# Talking to a Lipocalin-Like Domain, One Mutation at a Time

Here are the two sequences we work with.

Target, a bacterial lipocalin-like domain-containing protein: MTNPLDGKYRITSTTSYQGPIEKRSDGETEIRDGKTSRIDDAKCKWTSTFEILNDNEVKMTSVADPTNSAIDFLLTAPDGTPTREVTTYVANLKLSRKGDDKIQMSGQIHYGSDVVFLTMRKIGP

Starting binder, a 76-residue minibinder: FNPNIPFDTIEDGISVRNIKPEKEGDFLRVKFLARFKSKDGKIRVKLFTIRIPYSPDITYEEVREEIIRAVKEYLQ

In silico complex, binder last:
């Protein structure tokens, strides 16, 4: 059974930081079987899973793996510390959903005190 | 929302870019560059810092409304 959130999404965020969302631009991503995966410009691998909690809420869990990034690249952990370790980010997103075609998720991701606002809008199956 | 370099017109000739929200205790501190037409008719760009009460439920639309209010208040 396919995940109800599966599809192609446009992503918009308020930061140029390389995180679970594409840096510096409106990006596109694909949710398949409730998951996304991408490699950012720093060669950090991001995998995210999406779990519908209720009609209005999705839990997004994102794992950043900097193994293949440059030696001097550091992630900003959720507590704000710089790190080279595999790091997990969790965000609760507000879900707006009308059937399978009109889906929007929005919320906040915290990198220490930095707050990144994120919107994902479904643009295709 | 596009966070990058070009200014985006939001309302009434006000455009913003580089919106940087940061949690500061009970407040969300928001820095941004705003481009607007001043009373003397000149186009100006200014760095703003505003603070709005923080809530885990605050939306970007609410932040955008506060940004616009701050620039309008500065102009008048």
């Amino acid at each position: 059974m396919t995940n109800p959130l599966d599809g192609k999404y446009r992503i918009t965020s308020t930061t140029s930081y390389q995180g679970p969302i594409e840096k510096r631009s409106d990006g596109e991503t694909e949710i398949r079987d409730g998951k996304t995966s991408r490699i950012d410009d720093a060669k950090c691998k991001w995998t995210s899973t999406f779990e519908i909690l209720n009609d209005n809420e999705v839990k997004m869990t994102s794992v950043a793996d900097p193994t293949n990034s440059a030696i001097d690249f550091l992630l900003t952990a959720p507590d704000g510390t710089p790190t080279r370790e595999v790091t997990t980010y969790v965000a609760n997103l507000k879900l707006s959903r009308k059937g399978d075609d009109k889906i929007q998720m929005s919320g906040q991701i915290h990198y220490g005190s930095d707050v990144v606002f994120l919107t994902m809008r479904k643009i295709g199956p | 929302f596009n966070p990058n370099i070009p200014f985006d017109t939001i309302e009434d000739g006000i455009s913003v870019r580089n919106i940087k929200p940061e949690k500061e205790g009970d407040f969300l501190r928001v820095k941004f560059l705003a481009r607007f037409k001043s009373k003397d008719g000149k186009i100006r760009v200014k760095l703003f810092t505003i603070r709005i009460p923080y809530s885990p439920d605050i939306t970007y639309e609410e932040v955008r409304e506060e940004i616009i209010r701050a620039v309008k208040e500065y102009l008048q």

Let's look at the site before we change anything. On the target, the surface is mixed. Val115 and Phe117 offer a greasy patch. Around it sit polar residues: Thr14, Thr15 and Ser16 in one loop, Ser113 in another, and Gln108 and His110 on a strand. Charge comes from Asp114, Lys94, Glu22 and Arg24.

The starting binder meets this surface with three stretches. Its third strand, residues 21 to 23, runs beside the target's Ser113 to Val115 and pairs with it backbone to backbone. Its loop from Tyr54 to Ile58 reaches Gln108 and His110. Leu28, Tyr60 and Val63 fill in around Phe117.

Everything that follows, structures and rankings alike, is computed; nobody has yet checked any of it at the bench. Each design is compared with the incumbent, the best one so far. As each mutation comes up, try to guess how it fares.

## P21D, L28F and Y54N

The first design changes three binder residues at once. Pro21 packs against the target's Phe117 while its backbone pairs with Val115. Leu28 lies on Val115 and Phe117. Tyr54 hydrogen-bonds to Gln108 and His110 and packs on both. The mutations put an acid at 21, a larger aromatic at 28 and a small amide at 54.

This design ranks worse, and the starting binder stays the incumbent. The model gives no placement we can trust, so the new contacts can't be read. A plausible reason is that Asp21 brings charge to a greasy patch while Asn54 gives up an aromatic ring, but the three changes can't be separated.

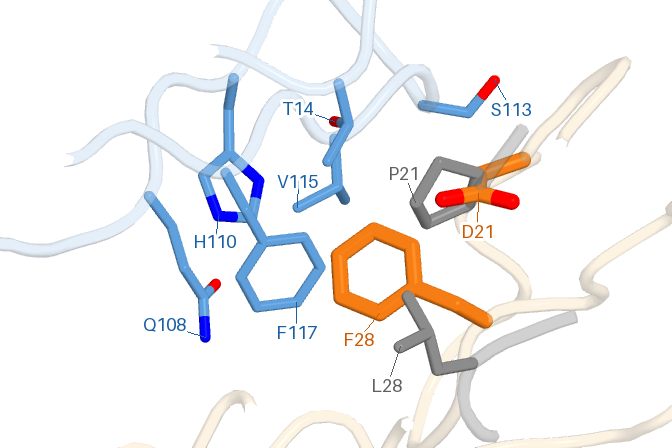
P21D and L28F laid onto the earlier design's pose, with the old side chains in gray, the new ones in orange and target residues including Val115 and Phe117 in blue. These views use one predicted model apiece and draw its polar contacts as dashes; the text follows the consensus of the predictions, so the two can differ.

## Y54E and S55Y

Back to the starting binder, and back to Tyr54 with its contacts to Gln108 and His110. Next door, Ser55 only grazes Gln108. This design makes residue 54 a glutamate and moves a tyrosine in at 55, so the loop still has an aromatic ring, one position along.

It ranks worse, and the incumbent holds. Again the predicted placement is too uncertain to read contacts from. Perhaps a ring at 55 can't stand in for the one at 54, though the pair doesn't tell us which mutation does the harm.

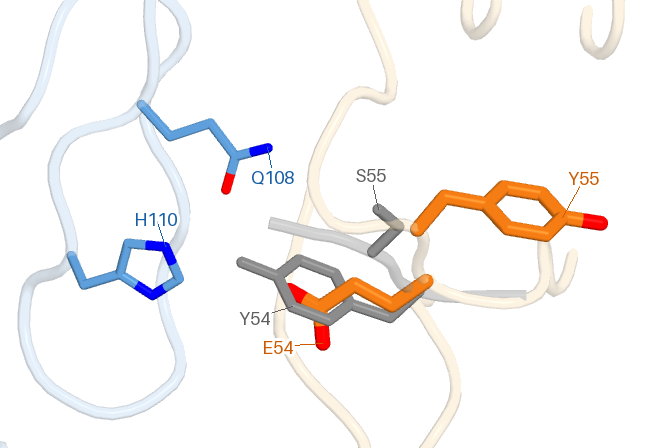
Y54E and S55Y laid onto the earlier design's pose, beside the target's Gln108 and His110.

## E22R and K23F

Now the edge strand. The binder's Glu22 hydrogen-bonds to the target's Ser113, but it also sits near Asp114, another acid. Lys23 pairs with Ser113 through its backbone. The design turns Glu22 into arginine, which on charge alone should please Asp114, and Lys23 into phenylalanine.

It ranks worse, so the starting binder remains the incumbent. With no reliable pose, we can't see whether Arg22 ever meets Asp114. One suspicion is that a greasy Phe23 is out of place beside the polar Ser113, but that is only a guess.

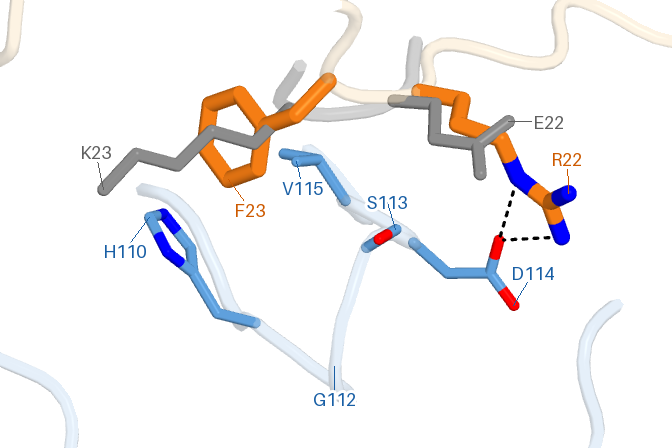
E22R and K23F near the target's Ser113, Asp114 and Val115.

## K23R and I58L

Two gentle swaps this time. Lys23, with its backbone pairing to Ser113, becomes arginine and keeps its positive charge. Ile58, whose backbone hydrogen-bonds to Gln108 and whose side chain packs on Phe117, becomes leucine, a side chain of the same size but a different shape.

This design ranks better and becomes the new incumbent, carrying Arg23 and Leu58. Arg23 keeps the backbone pairing and now also lies against Ser113. Leu58 keeps both of its predecessor's contacts. The pose shifts a little, and Tyr60 picks up Thr12. The longer reach of arginine may contribute, but the two mutations arrive together and share the credit.

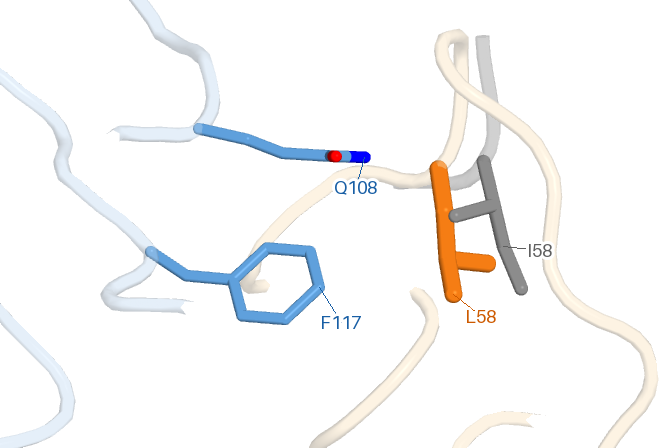
I58L beside the target's Gln108 and Phe117.

## P21A

Here is a single mutation, which makes for a cleaner test. In the incumbent, Pro21 packs on the target's Thr14 and Phe117, and its backbone pairs with Val115. Alanine is smaller and has no ring.

The ranking is about the same, and the incumbent keeps Pro21. Ala21 holds the backbone pairing and the Phe117 contact but lets go of Thr14. As the pose shifts, Ile19 gains a backbone pairing with Thr15, and Lys20 forms a salt bridge with Asp114. Those gains may roughly offset the smaller side chain.

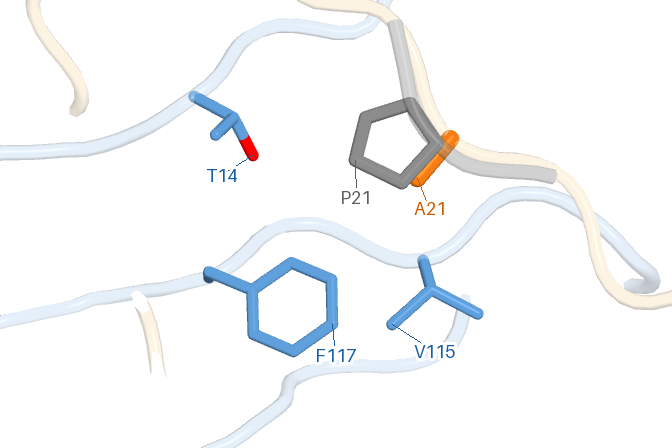
P21A near the target's Thr14, Val115 and Phe117.

## T59I

Another single mutation, in the loop just before the binder's first helix. Thr59 merely brushes the target's Lys94 and Phe117. Isoleucine is larger and entirely greasy.

The design ranks better, and the incumbent now includes Ile59. The new side chain packs against Ser106. That comes at a price elsewhere, since Ile19 loses Thr14 and Tyr60 loses Thr12. The likely reason is simple: a bigger nonpolar side chain buries more surface here than threonine does.

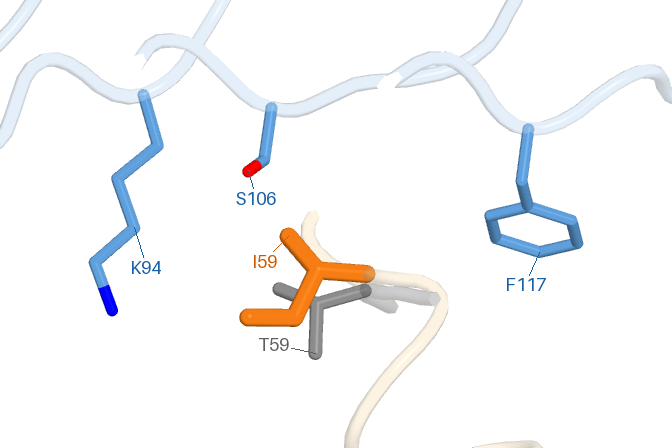
T59I near the target's Lys94, Ser106 and Phe117.

## P21A, E22T and Y60F

P21A returns, now with company. Pro21 pairs with Val115 and packs on Phe117. Glu22 makes only light contact with Ser113, Asp114 and Val115. Tyr60 packs on Thr14 and Phe117. The design shrinks residue 21, removes the negative charge at 22 and strips the hydroxyl from 60.

It ranks better, and all three mutations join the incumbent. Ala21 keeps its pairing and now packs on Val115. Thr22 packs on Ser113 and hydrogen-bonds to Asp114. Phe60 keeps exactly the contacts Tyr60 had. Ile19 regains Thr14, while the side chain of Arg23 leaves Ser113. Removing an acid that faced another acid is an attractive explanation, but no design isolates it.

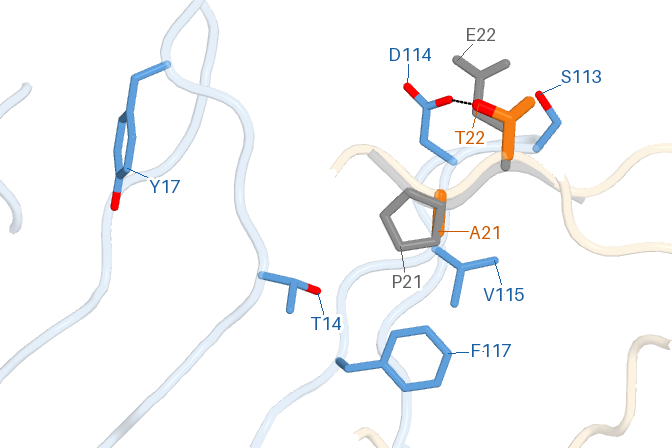
P21A and E22T among target residues including Ser113, Asp114, Val115 and Phe117.

## N2Y and A21E

Asn2, near the start of the chain, has no steady contact with the target. Ala21 pairs with Val115 and packs on it. The design makes residue 2 a tyrosine and residue 21 a glutamate.

It ranks worse, so Asn2 and Ala21 stay. Tyr2 finds no steady partner either. Glu21 preserves the backbone pairing but packs on Phe117 instead of Val115, and Ile19 loses Thr14 as the pose moves. A charged side chain against a greasy patch is the likely problem, though N2Y can't be ruled out.

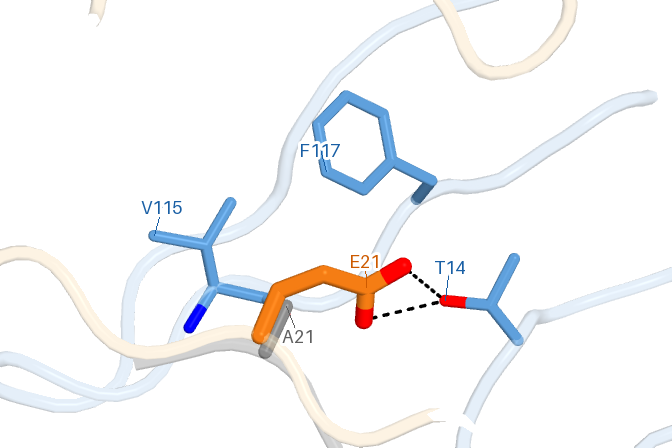
A21E near the target's Thr14, Val115 and Phe117.

## S55H

Ser55 is back, alone this time. In the incumbent, its backbone hydrogen-bonds to Gln108. Histidine adds a sizeable ring but leaves that backbone in place.

The design ranks worse, and Ser55 stays. Yet the hydrogen bond to Gln108 is still there, and no new contact appears. The listed contacts don't explain the drop; the most we can say is that extra bulk isn't welcome.

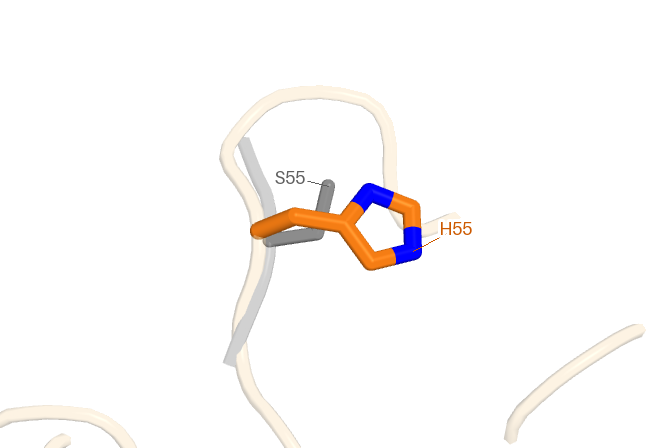
S55H, with no target residue close enough to be drawn.

## D57N and I59T

Asp57 just grazes the target's Gln108. Ile59 packs on Lys94 and Ser106. The design neutralizes the first and returns the second to the threonine we started from.

It ranks worse, and the incumbent is unchanged. Asn57 grazes Gln108 just as Asp57 did. Thr59 loses both Lys94 and Ser106 and only skims Phe117. That fits the earlier gain from T59I on its own: the smaller, more polar side chain covers less here. D57N may still add something of its own.

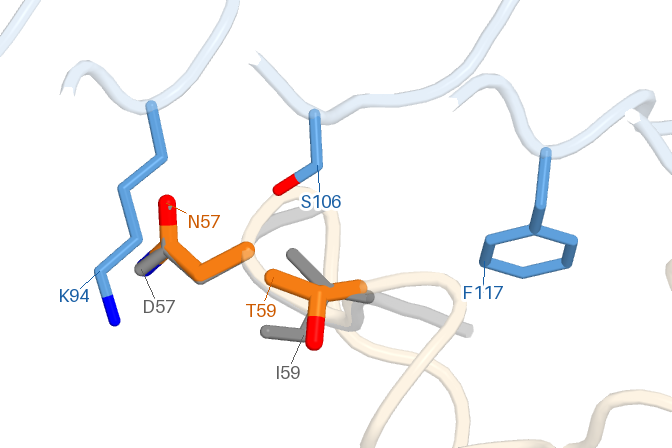
D57N and I59T near the target's Lys94, Ser106 and Phe117.

## S38G and E62D

These two sit away from the action. Ser38, on the binder's fourth strand, and Glu62, in its first helix, both lack a steady target contact. One loses its side chain altogether; the other keeps its charge on a shorter arm.

The design ranks better, and Gly38 and Asp62 enter the incumbent. Neither new residue touches the target steadily, although the pose shifts. The contacts offer no explanation. An indirect effect through the binder's own structure is possible, and we can't say which mutation matters.

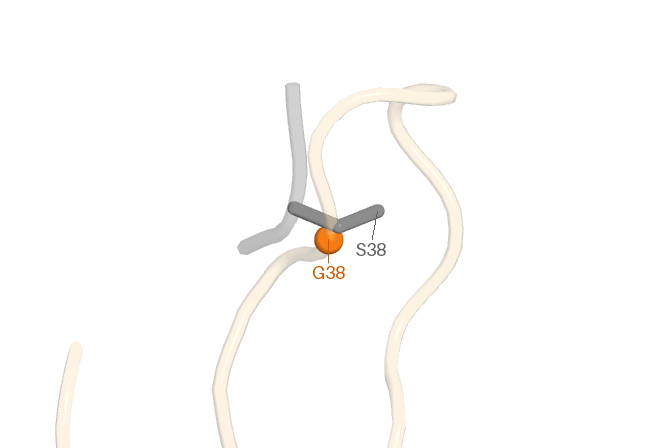
S38G, with no target residue close enough to be drawn.

## P6N and R17L

Pro6 lightly touches the target's Arg24. Arg17, on the binder's second strand, packs on the target's Glu22, its opposite in charge. The design makes residue 6 a polar asparagine and residue 17 a neutral, greasy leucine.

It ranks far worse, and the incumbent stands. The binder is now predicted in a different pose, and neither Asn6 nor Leu17 keeps a steady contact. Losing the positive charge that faces Glu22 is a reasonable suspect, but P6N shares the blame.

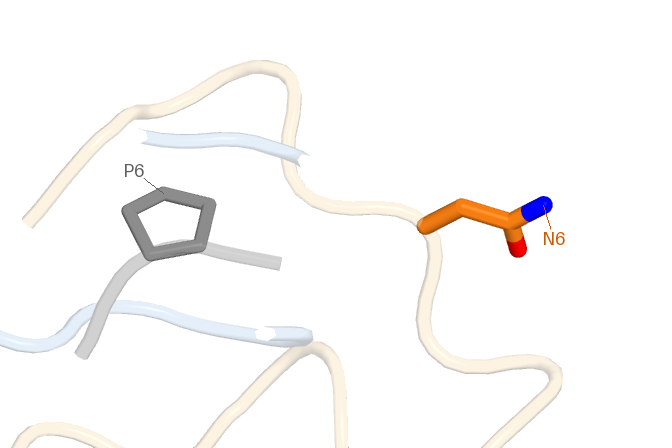
P6N, with the old binder laid onto the new pose and no target residue close enough to be drawn.

## P3Y and T22M

Pro3 makes no steady contact. Thr22 packs on Ser113 and hydrogen-bonds to Asp114. The design places a tyrosine at 3 and swaps threonine for methionine at 22, which is longer but can't make that side-chain hydrogen bond.

The ranking is about the same, so the incumbent keeps Pro3 and Thr22. Met22 still packs on Ser113 but loses the bond to Asp114. Tyr3 gains nothing steady, and the pose shifts. Perhaps methionine's extra nonpolar surface makes up for the lost bond; with two mutations in play, that stays open.

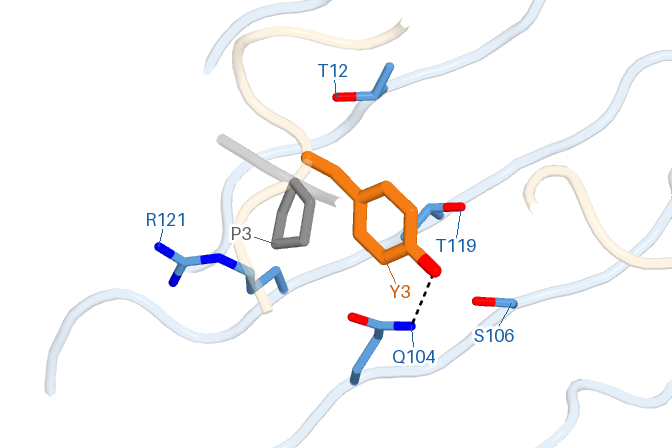
P3Y near target residues including Thr12, Gln104 and Ser106.

## K20L and A21W

Lys20 packs on the target's Ser16. Ala21 sits on Val115 with its backbone paired. The design makes residue 20 greasy and puts the largest side chain of all at 21.

It ranks far worse, and Lys20 and Ala21 remain. No dependable pose comes back, so there are no new contacts to describe. Tryptophan may simply be too big for a position lying so close to the target strand, but K20L also removes a positive charge, and the two aren't separated.

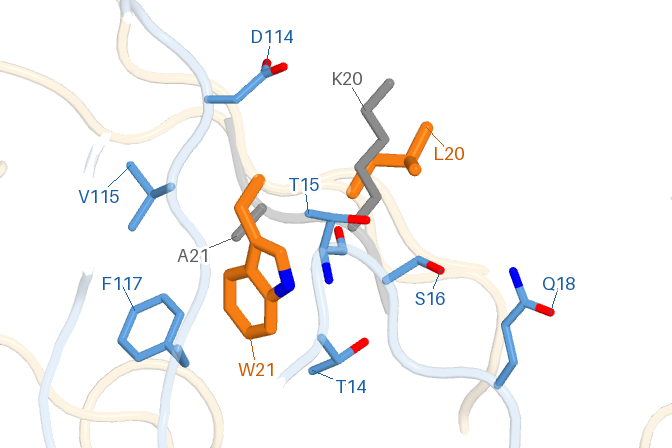
K20L and A21W near target residues including Ser16, Asp114, Val115 and Phe117.

## Y54R

Tyr54 once more, and finally by itself. It still hydrogen-bonds to Gln108 and His110 and packs on both. Arginine is long and can hydrogen-bond too, but it's charged and has no aromatic ring.

The design ranks far worse, and Tyr54 stays in the incumbent. Arg54 has no steady contact with the target. The pose shifts, and Arg23 moves onto His110, which doesn't make up the difference. Arginine's charge and missing ring probably suit this spot poorly.

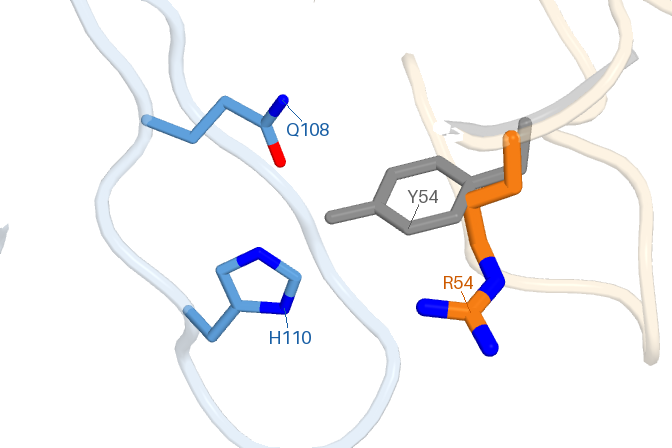
Y54R beside the target's Gln108 and His110.

## F7R and L58F

Phe7 packs on the target's Thr14. Leu58 packs on Phe117 and hydrogen-bonds to Gln108 through its backbone. The design replaces the first with a charged arginine and the second with a bulkier aromatic.

It ranks worse, and the incumbent stays as it is. Arg7 loses Thr14. Phe58 keeps both of Leu58's contacts, so on paper that position looks intact. Losing Phe7 could be the reason, or the larger ring at 58 could be; this design alone doesn't say.

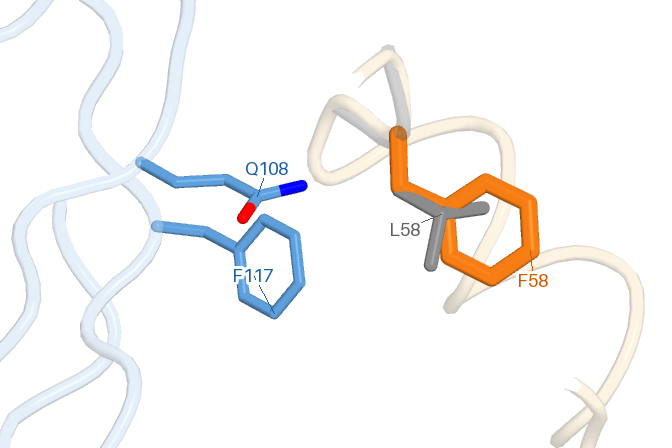
L58F, from the design that also carries F7R, near the target's Gln108 and Phe117.

## L58F

So here is L58F without its partner. The starting point is the same: Leu58 on Phe117, with its backbone bonded to Gln108.

This design ranks worse too, and Leu58 stays. Phe58 again keeps both contacts, while the pose shifts. The mutation is therefore unfavorable by itself, and the cost of F7R remains unknown. Phenylalanine's extra size may force the adjustment, though the contacts themselves don't show why it hurts.

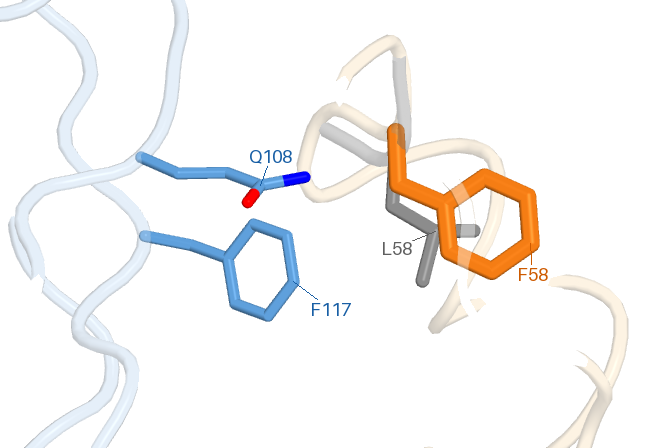
L58F as a single mutation, near the target's Gln108 and Phe117.

## I19L

Ile19 packs on the target's Thr14 from the loop leading into the edge strand. Leucine has the same size and the same greasy character, branched differently.

The ranking is about the same, and the incumbent keeps Ile19. Leu19 still packs on Thr14 after a small shift in the pose. With size and polarity matched, a near tie is easy to accept.

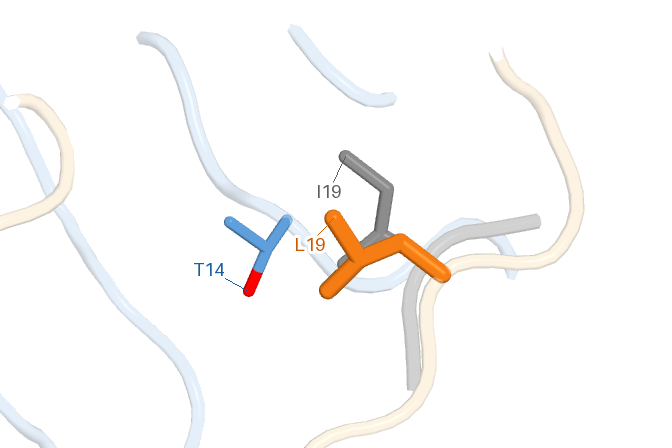
I19L beside the target's Thr14.

## The binder we end with

That was the last design, so the incumbent is our overall best. It carries P21A, E22T, K23R, S38G, I58L, T59I, Y60F and E62D, and it ranks far better than the starting binder, with a confidently predicted interface.

Final binder: FNPNIPFDTIEDGISVRNIKATREGDFLRVKFLARFKGKDGKIRVKLFTIRIPYSPDLIFEDVREEIIRAVKEYLQ

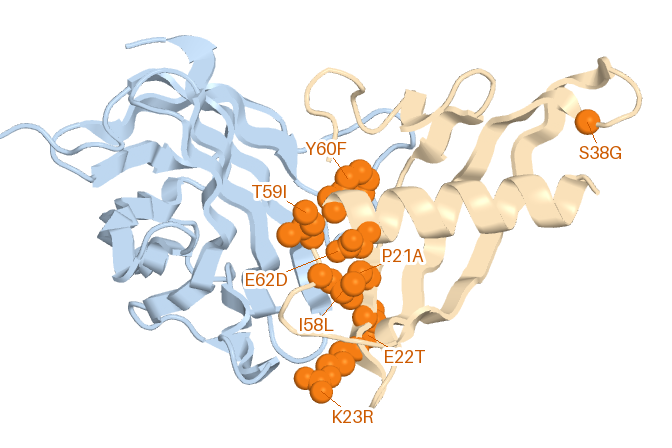
The whole final complex, with the target in pale blue, the binder in pale orange and the side chains that differ from the start shown as orange spheres.

## What this target wants from a binder

The predictions favor a tyrosine at binder position 54, facing Gln108 and His110. Every replacement tried there ranks worse, and Y54R shows it alone. Beside it, Ser55 is best left small, since histidine by itself ranks worse.

Around Phe117, they favor medium-sized greasy side chains. Leucine at 58 beats phenylalanine in a direct test; its edge over isoleucine comes only alongside K23R. Leu28 also belongs to this patch, and its one replacement, phenylalanine, fails in company. At 59, near Lys94 and Ser106, isoleucine improves on threonine by itself. Position 60 accepts phenylalanine, with its benefit over tyrosine unproven.

On the edge strand, the backbone pairing with Ser113 and Val115 is worth protecting. Position 21 favors something small and uncharged: alanine and proline rank about the same in the direct comparison, while designs with aspartate, glutamate or tryptophan there all rank worse, each alongside other mutations. At 22, near Asp114, threonine is a sound choice and methionine seems tolerable; moving away from glutamate makes sense on charge, but isn't isolated. At 23, arginine appears in the better designs, again without a test of its own.

Toward the target's Thr14 to Ser16 loop, position 19 takes isoleucine or leucine equally well. Phe7 and Lys20 are best kept until someone tests them singly, and so is Arg17, which faces the target's Glu22.

What to avoid, then, is charge at 21 or 54 and extra bulk at 55 or 58. And stay modest about Gly38 and Asp62: they come with a better ranking, but the contacts don't tell us why.